The binder covered a surface of the RNA polymerase beta subunit from Nocardia panacis where an arginine-rich helix lies beside a largely hydrophobic stretch of loop and strand. All structures and effects on binding described here came from computational prediction, not from experiment.

The target sequence, possibly a single domain of the subunit, was: METKADPADTSEARYTHYRNVFGLPATLDFGTGRITVRTSPSLGAVVMPADLGEWVRAHLTRASGGCPPIMCDPVSGRWTALVCPDTGRPDRDLYRKLGRLGVALIGVGLDVDLPTPALAGVEHRGWVVEPCEDAALPPWVVVSAAIGACVVRMALDA

The starting design, a 93-residue minibinder, was: SEKEKEFEKEFEEYEDDPEEAADALFYLTSQITNDDHQKVIIRLAKRLLEKHKDQIKSGKQKYEELFKKLSKAGAESFHYYLREILKLLGVDV

A model of the two together, with the target as the first chain:
């Protein structure tokens, strides 16, 4: 659990850290303390239910390529992973199957909320997997393959 | 816009089949690049539900609540509320 009593942990400090250490093109709204990142051809996001997300996190943590940064939203029960998106239209049949699993790939040009300190009072997002300094985001194809493998294993485990 | 016309053309092909139309409409979320695209998808969802309103399984209050949430949804929740709306048709989305 991240400490809530650190007075140096402000939205401005996190915004600076996201930009300067993690290389995320974050924007800070000074009026609200919200921090967002806009999706682009090099920065995407995939949303999934927390239970699937935990399987995917465990799977990717064992993989040599490592796990992407993953945020949680405890209110909605959904996790959001940051990925390097594909450049084309996704396969429609795959997208439909992912949608039935509660998985959605966020398009380019949209804002995604990043975690802020609890005292910022916006949303109580946290990191399940923190970004790594200078780490490249894993490609969507790697994450989508992990989702597929995890769904099969979950079905067998049921 | 040209992208908006593409969205409507892709949707229009399936509009008479509520299961196929719902699948097509959800797929359009993969192609959103701005808030105007979300507004187009909301408009198409309303048109689909009106066209197939005899299949709607829920009361008007839930329908209106979900569209209100969809209209206010950010990028990360838009897909969720759209799916919840499409499920009102009684189809597997």
């Amino acid at each position: 659990m991240e400490t809530k009593a650190d007075p140096a942990d402000t939205s401005e400090a996190r915004y600076t850290h996201y930009r300067n250490v993690f290389g995320l093109p974050a924007t800070l709204d000074f009026g609200t303390g919200r921090i967002t990142v806009r999706t682009s051809p090099s920065l995407g996001a995939v949303v999934m239910p927390a239970d699937l997300g935990e399987w995917v996190r465990a799977h990717l943590t064992r993989a040599s390529g490592g796990c992407p940064p993953i945020m949680c939203d405890p209110v909605s029960g959904r996790w959001t992973a940051l990925v390097c998106p594909d450049t084309g239209r996704p396969d429609r049949d795959l997208y439909r199957k992912l949608g039935r699993l509660g998985v959605a790939l966020i398009g380019v040009g949209l804002d995604v909320d990043l975690p802020t300190p609890a005292l910022a009072g916006v949303e109580h997002r946290g990191w399940v997997v923190e970004p790594c300094e200078d780490a490249a985001l894993p490609p969507w194809v790697v994450v989508s393959a992990a989702i597929g493998a995890c769904v099969v294993r979950m079905a067998l485990d049921a | 816009s040209e992208k908006e016309k593409e969205f409507e053309k892709e949707f229009e092909e399936y509009e008479d089949d509520p299961e196929e139309a719902a699948d097509a409409l959800f797929y359009l979320t993969s192609q959103i690049t701005n808030d105007d695209h979300q507004k187009v998808i909301i408009r198409l969802a309303k048109r689909l539900l009106e066209k197939h309103k005899d299949q709607i399984k829920s009361g008007k209050q839930k329908y209106e609540e979900l569209f209100k949430k969809l209209s206010k949804a950010g990028a990360e929740s838009f897909h969720y509320y759209l799916r919840e709306i499409l499920k009102l048709l009684g189809v597997d989305v």

In the starting complex, the binder's second helix set Glu19 and Asp23 against a basic patch formed by target Arg92, Arg96 and Arg100, while its Phe26, Tyr27, Thr29 and Ser30 gathered around target Tyr95. Two binder loops, carrying Ile32 and Glu76, met the target region from Ile106 to Asp113. Each mutant was compared with the current lead, initially this design.

## Mutant 1

Ala24Glu, Ile32Ala and His79Asn were together predicted to be neutral and were not kept. Binder Glu24 formed salt bridges with target Arg92 and Arg96, where alanine had only grazed Arg92. Meanwhile, Ala32 gave up packing against target Leu110 and a backbone hydrogen bond to Val108, and binder Asn79 held target Ala104 but lost Ile106. The gains and losses may have cancelled.

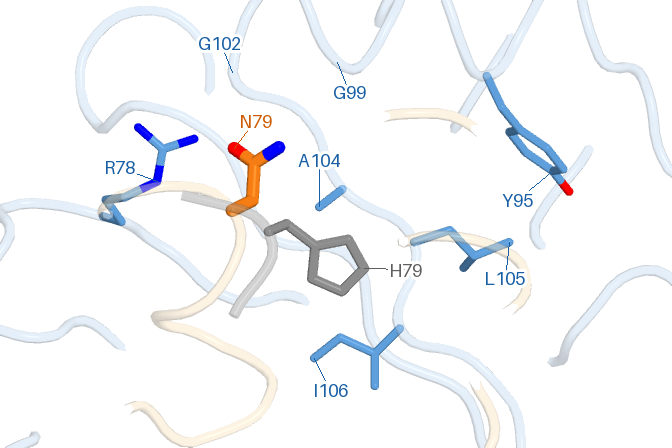
His79Asn, with the old side chain gray, the new one orange and target residues, including Ala104 and Ile106, blue. Dashes in these pictures mark polar contacts in a single prediction; the discussion ignores those that don't recur across predictions.

## Mutant 2

The combination of Ala24Glu, Phe26Asn and Glu76Lys was also predicted to be neutral, leaving the lead unchanged. Binder Glu24 again paired with target Arg92 and Arg96, while Asn26 retained target Gly99 but lost Tyr95. Binder Lys76 still hydrogen-bonded to the backbone of target Asp113 and no longer put a negative charge beside it, but forfeited the salt bridge to target Arg125.

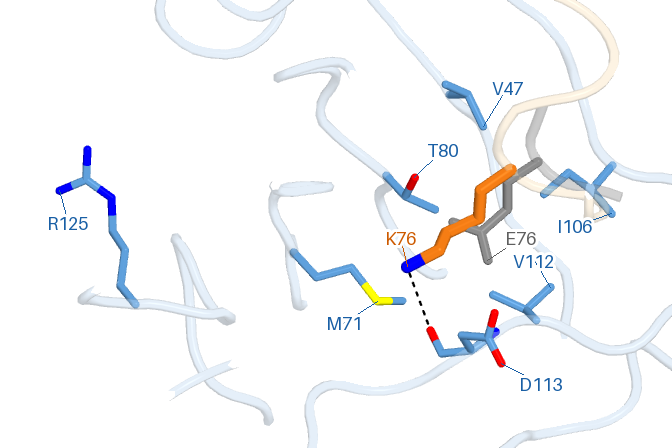
Glu76Lys among target Thr80, Val112, Asp113 and Arg125.

## Mutant 3

Asn34Met, Arg83Tyr and Val93Trp gave a poorer predicted binder. Arg83, in the binder's fifth helix, had rested against target Gly99 and Arg100 and hydrogen-bonded to the Gly99 backbone, whereas tyrosine only brushed them. The two loop positions made marginal contact before and after. Losing the arginine was a plausible cause, although it was not tested alone.

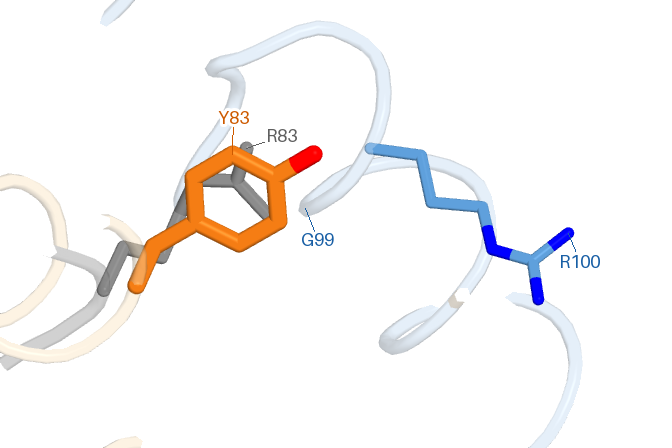
Arg83Tyr beside target Gly99 and Arg100.

## Mutant 4

Introducing Glu10Tyr, Glu76Trp and Val93Gln was predicted to be strongly deleterious. The changes removed the salt bridges from binder Glu10 to target Arg89 and from binder Glu76 to target Arg125. Tryptophan may also have been too bulky for the closely surrounded position 76, but the mutant could not be placed reliably on the target, so its contacts remained unknown.

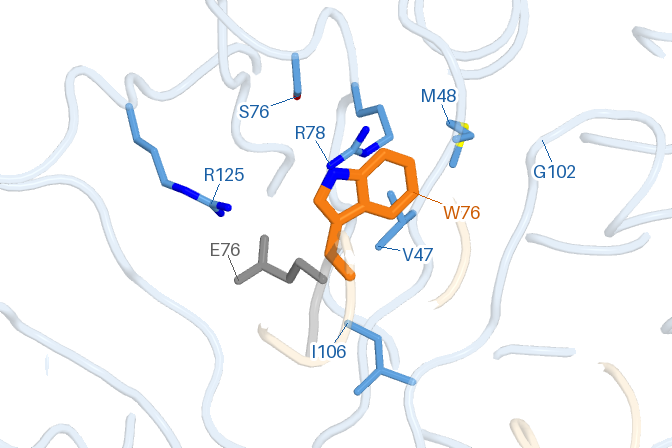
Glu76Trp superimposed on the lead's pose, near target Val47, Arg78, Ile106 and Arg125.

## Mutant 5

Thr29Lys alone produced a much poorer predicted binder. The threonine, in the binder's second helix, had hydrogen-bonded to target Tyr95. Lysine found no stable partner, and binder Phe26 also lost contact with that tyrosine. A long, positive side chain was probably a poor substitute for a short hydroxyl-bearing one next to so basic a helix.

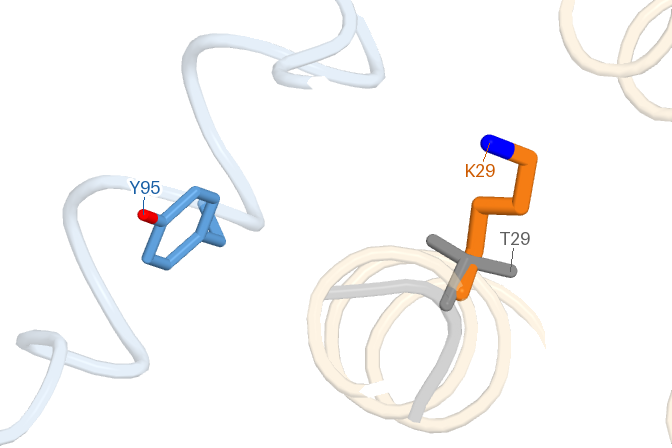
Thr29Lys and target Tyr95.

## Mutant 6

Tyr27Asn was predicted to be highly deleterious. The binder's tyrosine had lain against target Pro90, Arg92 and Tyr95 while hydrogen-bonding to the Pro90 backbone. Asparagine made no lasting contact, and the binder shifted on the target, suggesting that the large ring helped to seat the second helix.

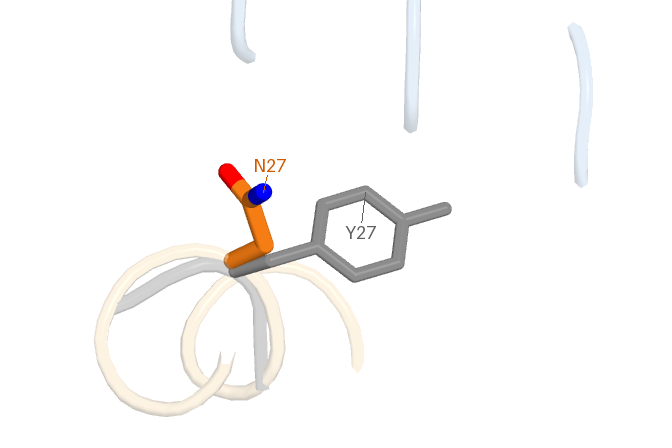
Tyr27Asn, with the earlier binder superimposed on the new pose.

## Mutant 7

With Glu76Asp, the design was a far poorer predicted binder. The shorter loop residue kept its links to target Thr80, Val112 and Arg125, but lost packing against Val47 and Ile106 and the hydrogen bond to the Asp113 backbone. Its charge still lay close to target Asp113, so it apparently retained the repulsion suffered by glutamate without the compensating reach.

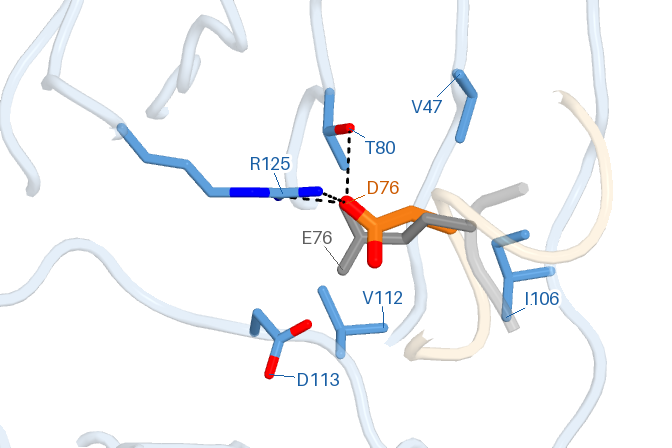
Glu76Asp among target Val47, Thr80, Ile106, Asp113 and Arg125.

## Mutant 8

The change Ile32Leu was predicted to be strongly deleterious. Like isoleucine, leucine in this binder loop touched target Leu110 and made a backbone hydrogen bond with Val108, so the local contacts did not explain the result. Binder Phe26 and Thr29 both lost their hold on target Tyr95, which may indicate that the altered branching disturbed the preceding helix.

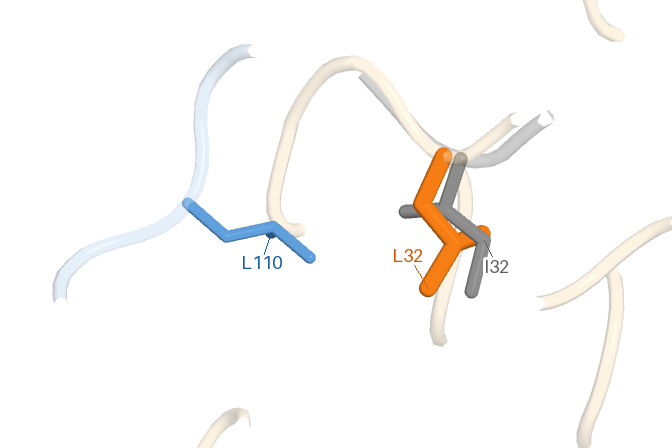
Ile32Leu against target Leu110.

## Mutant 9

Tyr27Gln yielded a much poorer predicted binder. Glutamine leaned on target Arg96 instead of reproducing the ring's contacts with Pro90, Arg92 and Tyr95, and the binder again moved. A longer amide thus also failed to replace tyrosine, supporting the inference that this position needed a broad aromatic surface.

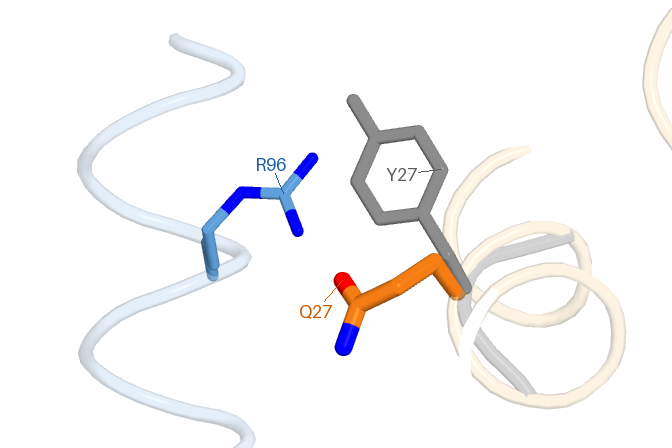
Tyr27Gln near target Arg96, with the earlier binder superimposed on the new pose.

## Mutant 10

Val93Glu, at the binder's C-terminus, was predicted to be very deleterious. Valine had scarcely reached target Arg100, and glutamate lay against it without forming a salt bridge. Elsewhere, binder Glu10 and Asp23 changed arginine partners and Phe26 left target Tyr95. These rearrangements offered no clear explanation for so large a penalty.

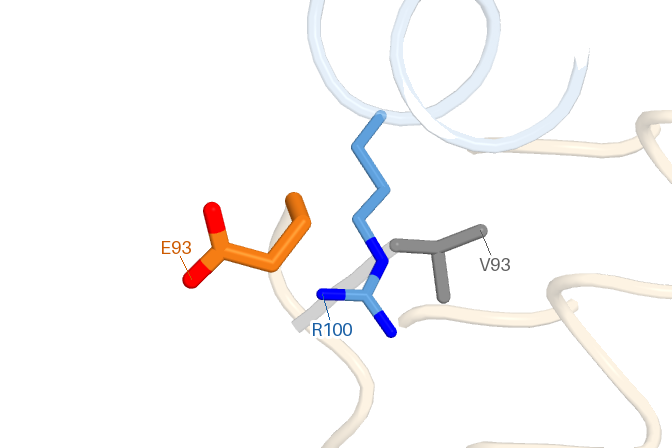
Val93Glu near target Arg100, with the earlier binder superimposed on the new pose.

## Mutant 11

The mutant carrying Glu6Lys, Ala24Gln and Tyr27Ser was a far poorer predicted binder. Binder position 6 had no stable contact either way, and Gln24 gained hydrogen bonds to target Arg92 and Arg96. Binder Ser27, however, only skimmed target Arg96, and the pose shifted. The resemblance to mutants 6 and 9 made the missing tyrosine the likeliest cause.

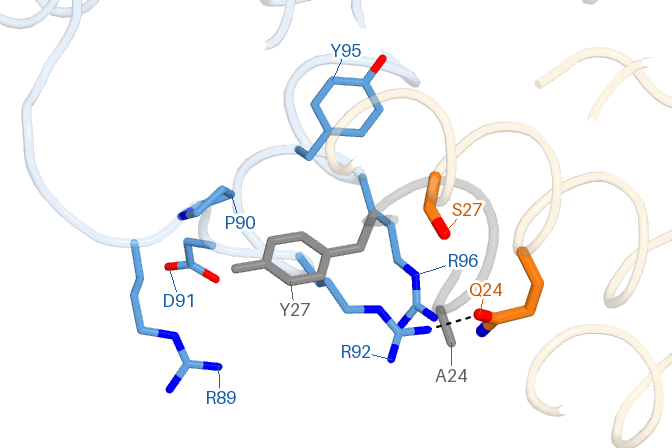
Tyr27Ser and Ala24Gln facing target Pro90, Arg92, Tyr95 and Arg96.

## Mutant 12

Glu6Leu was predicted to be neutral and was not carried forward. Neither residue at this site in the binder's first helix engaged the target consistently, which probably explains why exchanging a charge for a hydrophobic group mattered so little.

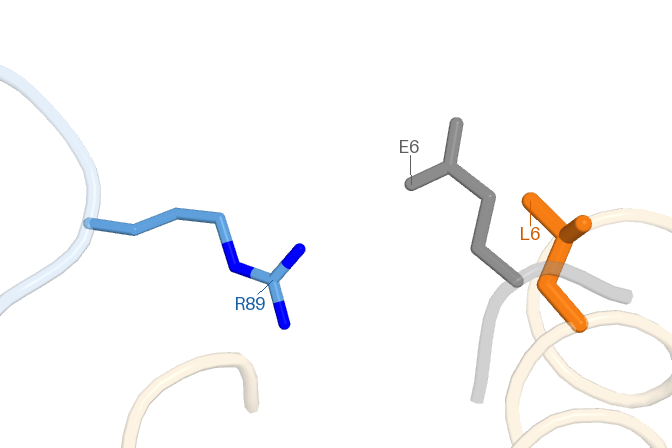
Glu6Leu shown with target Arg89.

## Mutant 13

Together, Glu76His, Tyr80Gln and Asp92Glu were predicted to be severely deleterious. In the current lead, binder Glu76 had hydrogen-bonded to target Thr80 and Asp113, binder Tyr80 had rested on target Arg78, and binder Asp92 had paired with target Arg100. No dependable arrangement of the mutant complex emerged, and the loss could not be assigned to any single change.

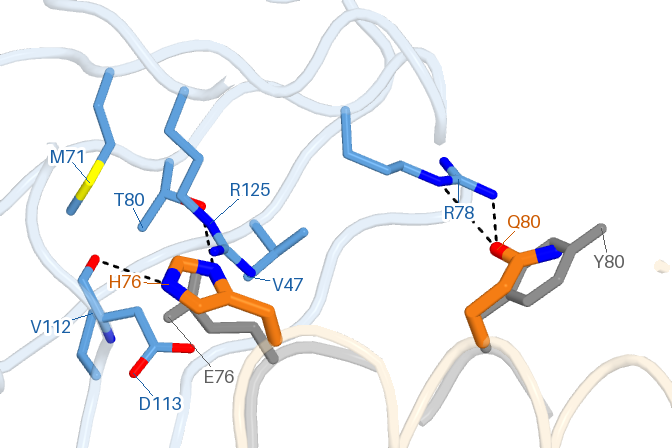
Glu76His and Tyr80Gln with target Arg78, Thr80, Asp113 and Arg125.

## Mutant 14

Tyr14Leu, Ile32Ala and Glu76Lys made a much poorer predicted binder, whose position on the target was uncertain. Ala32 and Lys76 had each appeared in a neutral mutant, but both times alongside Ala24Glu. The penalty might therefore have reflected their combination without that support, or the removal of binder Tyr14, which had lain against target Arg92.

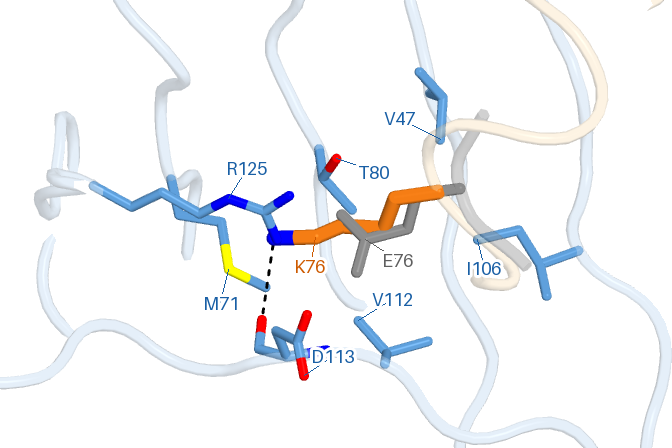
Glu76Lys with target Val47, Thr80, Val112, Asp113 and Arg125.

## Mutant 15

Glu76Gln was predicted to be beneficial, and this mutant became the current lead. Glutamine kept the contact with target Val112 and the hydrogen bond to the Asp113 backbone, and now packed against Asp113 without a clash of charges. That relief apparently outweighed losing the salt bridge to target Arg125 and the contacts with Val47, Thr80 and Ile106. Unlike aspartate, glutamine preserved the length of glutamate while discarding its charge. Binder Phe26 left target Tyr95 here too, so that loss alone was unlikely to explain the earlier setbacks.

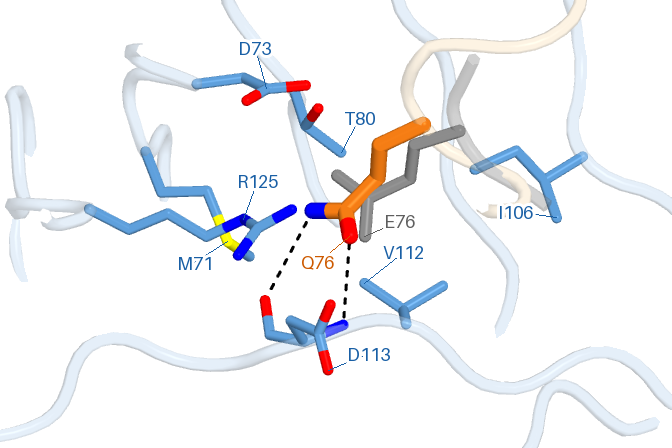
Glu76Gln among target Thr80, Val112, Asp113 and Arg125.

## Mutant 16

Added to the Gln76 lead, Glu19Tyr, Gln31Ile and Ala75Lys were predicted to be deleterious and were discarded. Binder Glu19 had held target Arg100 through a salt bridge and a backbone hydrogen bond, and tyrosine kept neither. Binder position 31 moved from target Pro90 to Tyr95, while Lys75 touched target Ile106 and Leu110 as alanine had. Removing an acid and adding a base may have weakened the match to this arginine-rich site.

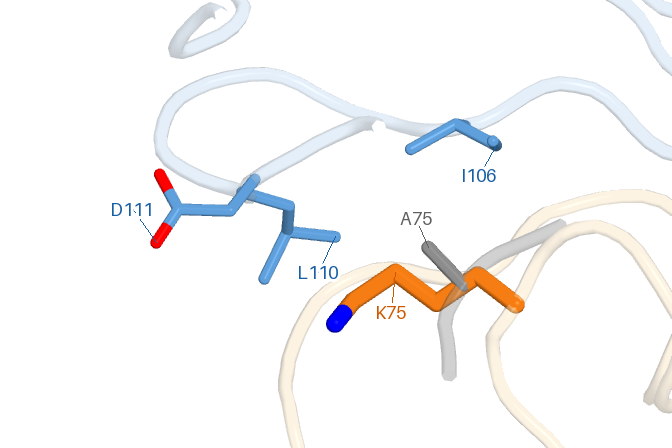
Ala75Lys beside target Ile106, Leu110 and Asp111.

## Mutant 17

Ala24Glu, Ile32Ala and Gln38Phe gave a better predicted binder than the Gln76 lead, and all three were retained. In the binder's third helix, Gln38 had lacked a steady partner, whereas phenylalanine covered target Ile106, Gly107, Gly109 and Leu110. Binder Ala32 relinquished target Leu110 but made a backbone hydrogen bond with Val108, and binder Glu24 bridged target Arg92 and Arg96.

The small alanine may have left room for the ring to take over this hydrophobic patch. Mutant 1, which shared two of the changes, had been neutral, but it also differed at positions 76 and 79, so the gain could not be credited to Phe38 alone.

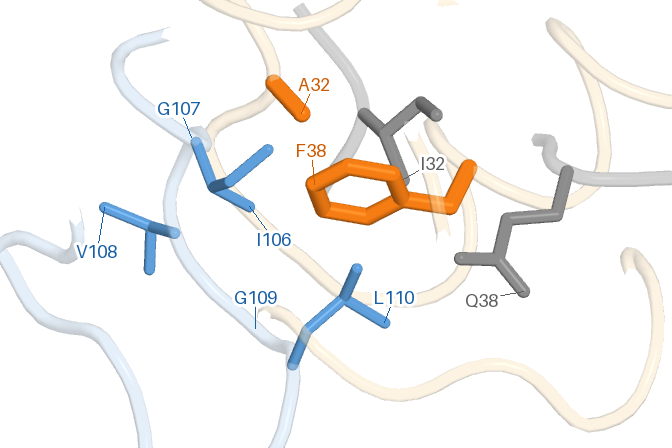
Gln38Phe and Ile32Ala along the target segment from Ile106 to Leu110.

## The resulting design and its interface

Mutant 17 was the best design overall. Carrying Ala24Glu, Ile32Ala, Gln38Phe and Glu76Gln, it was a far better predicted binder than the starting design, with a confidently modelled interface.

Its sequence was: SEKEKEFEKEFEEYEDDPEEAADELFYLTSQATNDDHFKVIIRLAKRLLEKHKDQIKSGKQKYEELFKKLSKAGAQSFHYYLREILKLLGVDV

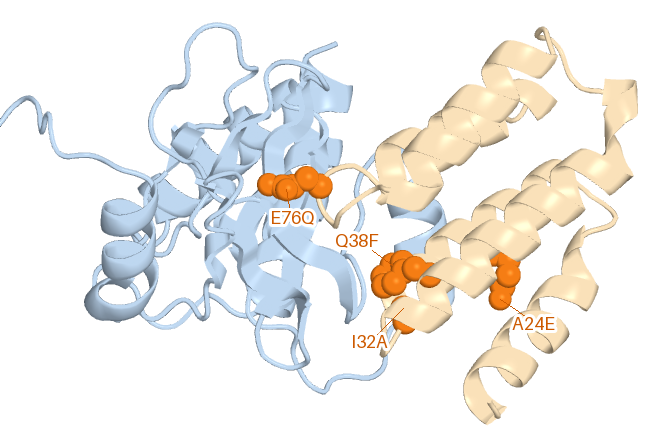
The final complex, with the target pale blue, the binder pale orange and the side chains that differ from the start as orange spheres.

Against the target's basic helix, the predictions favored an aromatic anchor flanked by acids. Binder Tyr27 sat on target Arg92 and Tyr95, and every mutant with a smaller polar residue there shifted and fared much worse. Binder acids at positions 10, 19, 20, 23 and 24 paired with target Arg92, Arg96 and Arg100, although an additional acid at binder position 93 was strongly disfavored. Threonine was much preferred to lysine at binder position 29, and combined changes gave weaker evidence for keeping Glu19 and Arg83.

On the neighboring loop and strand, the predictions favored glutamine at binder position 76, uncharged yet long enough to reach the backbone of target Asp113. Aspartate was best avoided there, and tryptophan and histidine appeared only in much poorer combinations. Over target Ile106 to Leu110, the preferred arrangement, seen together with Glu24, was phenylalanine at binder position 38 with alanine at position 32, where even the conservative exchange of isoleucine for leucine had carried a large predicted cost.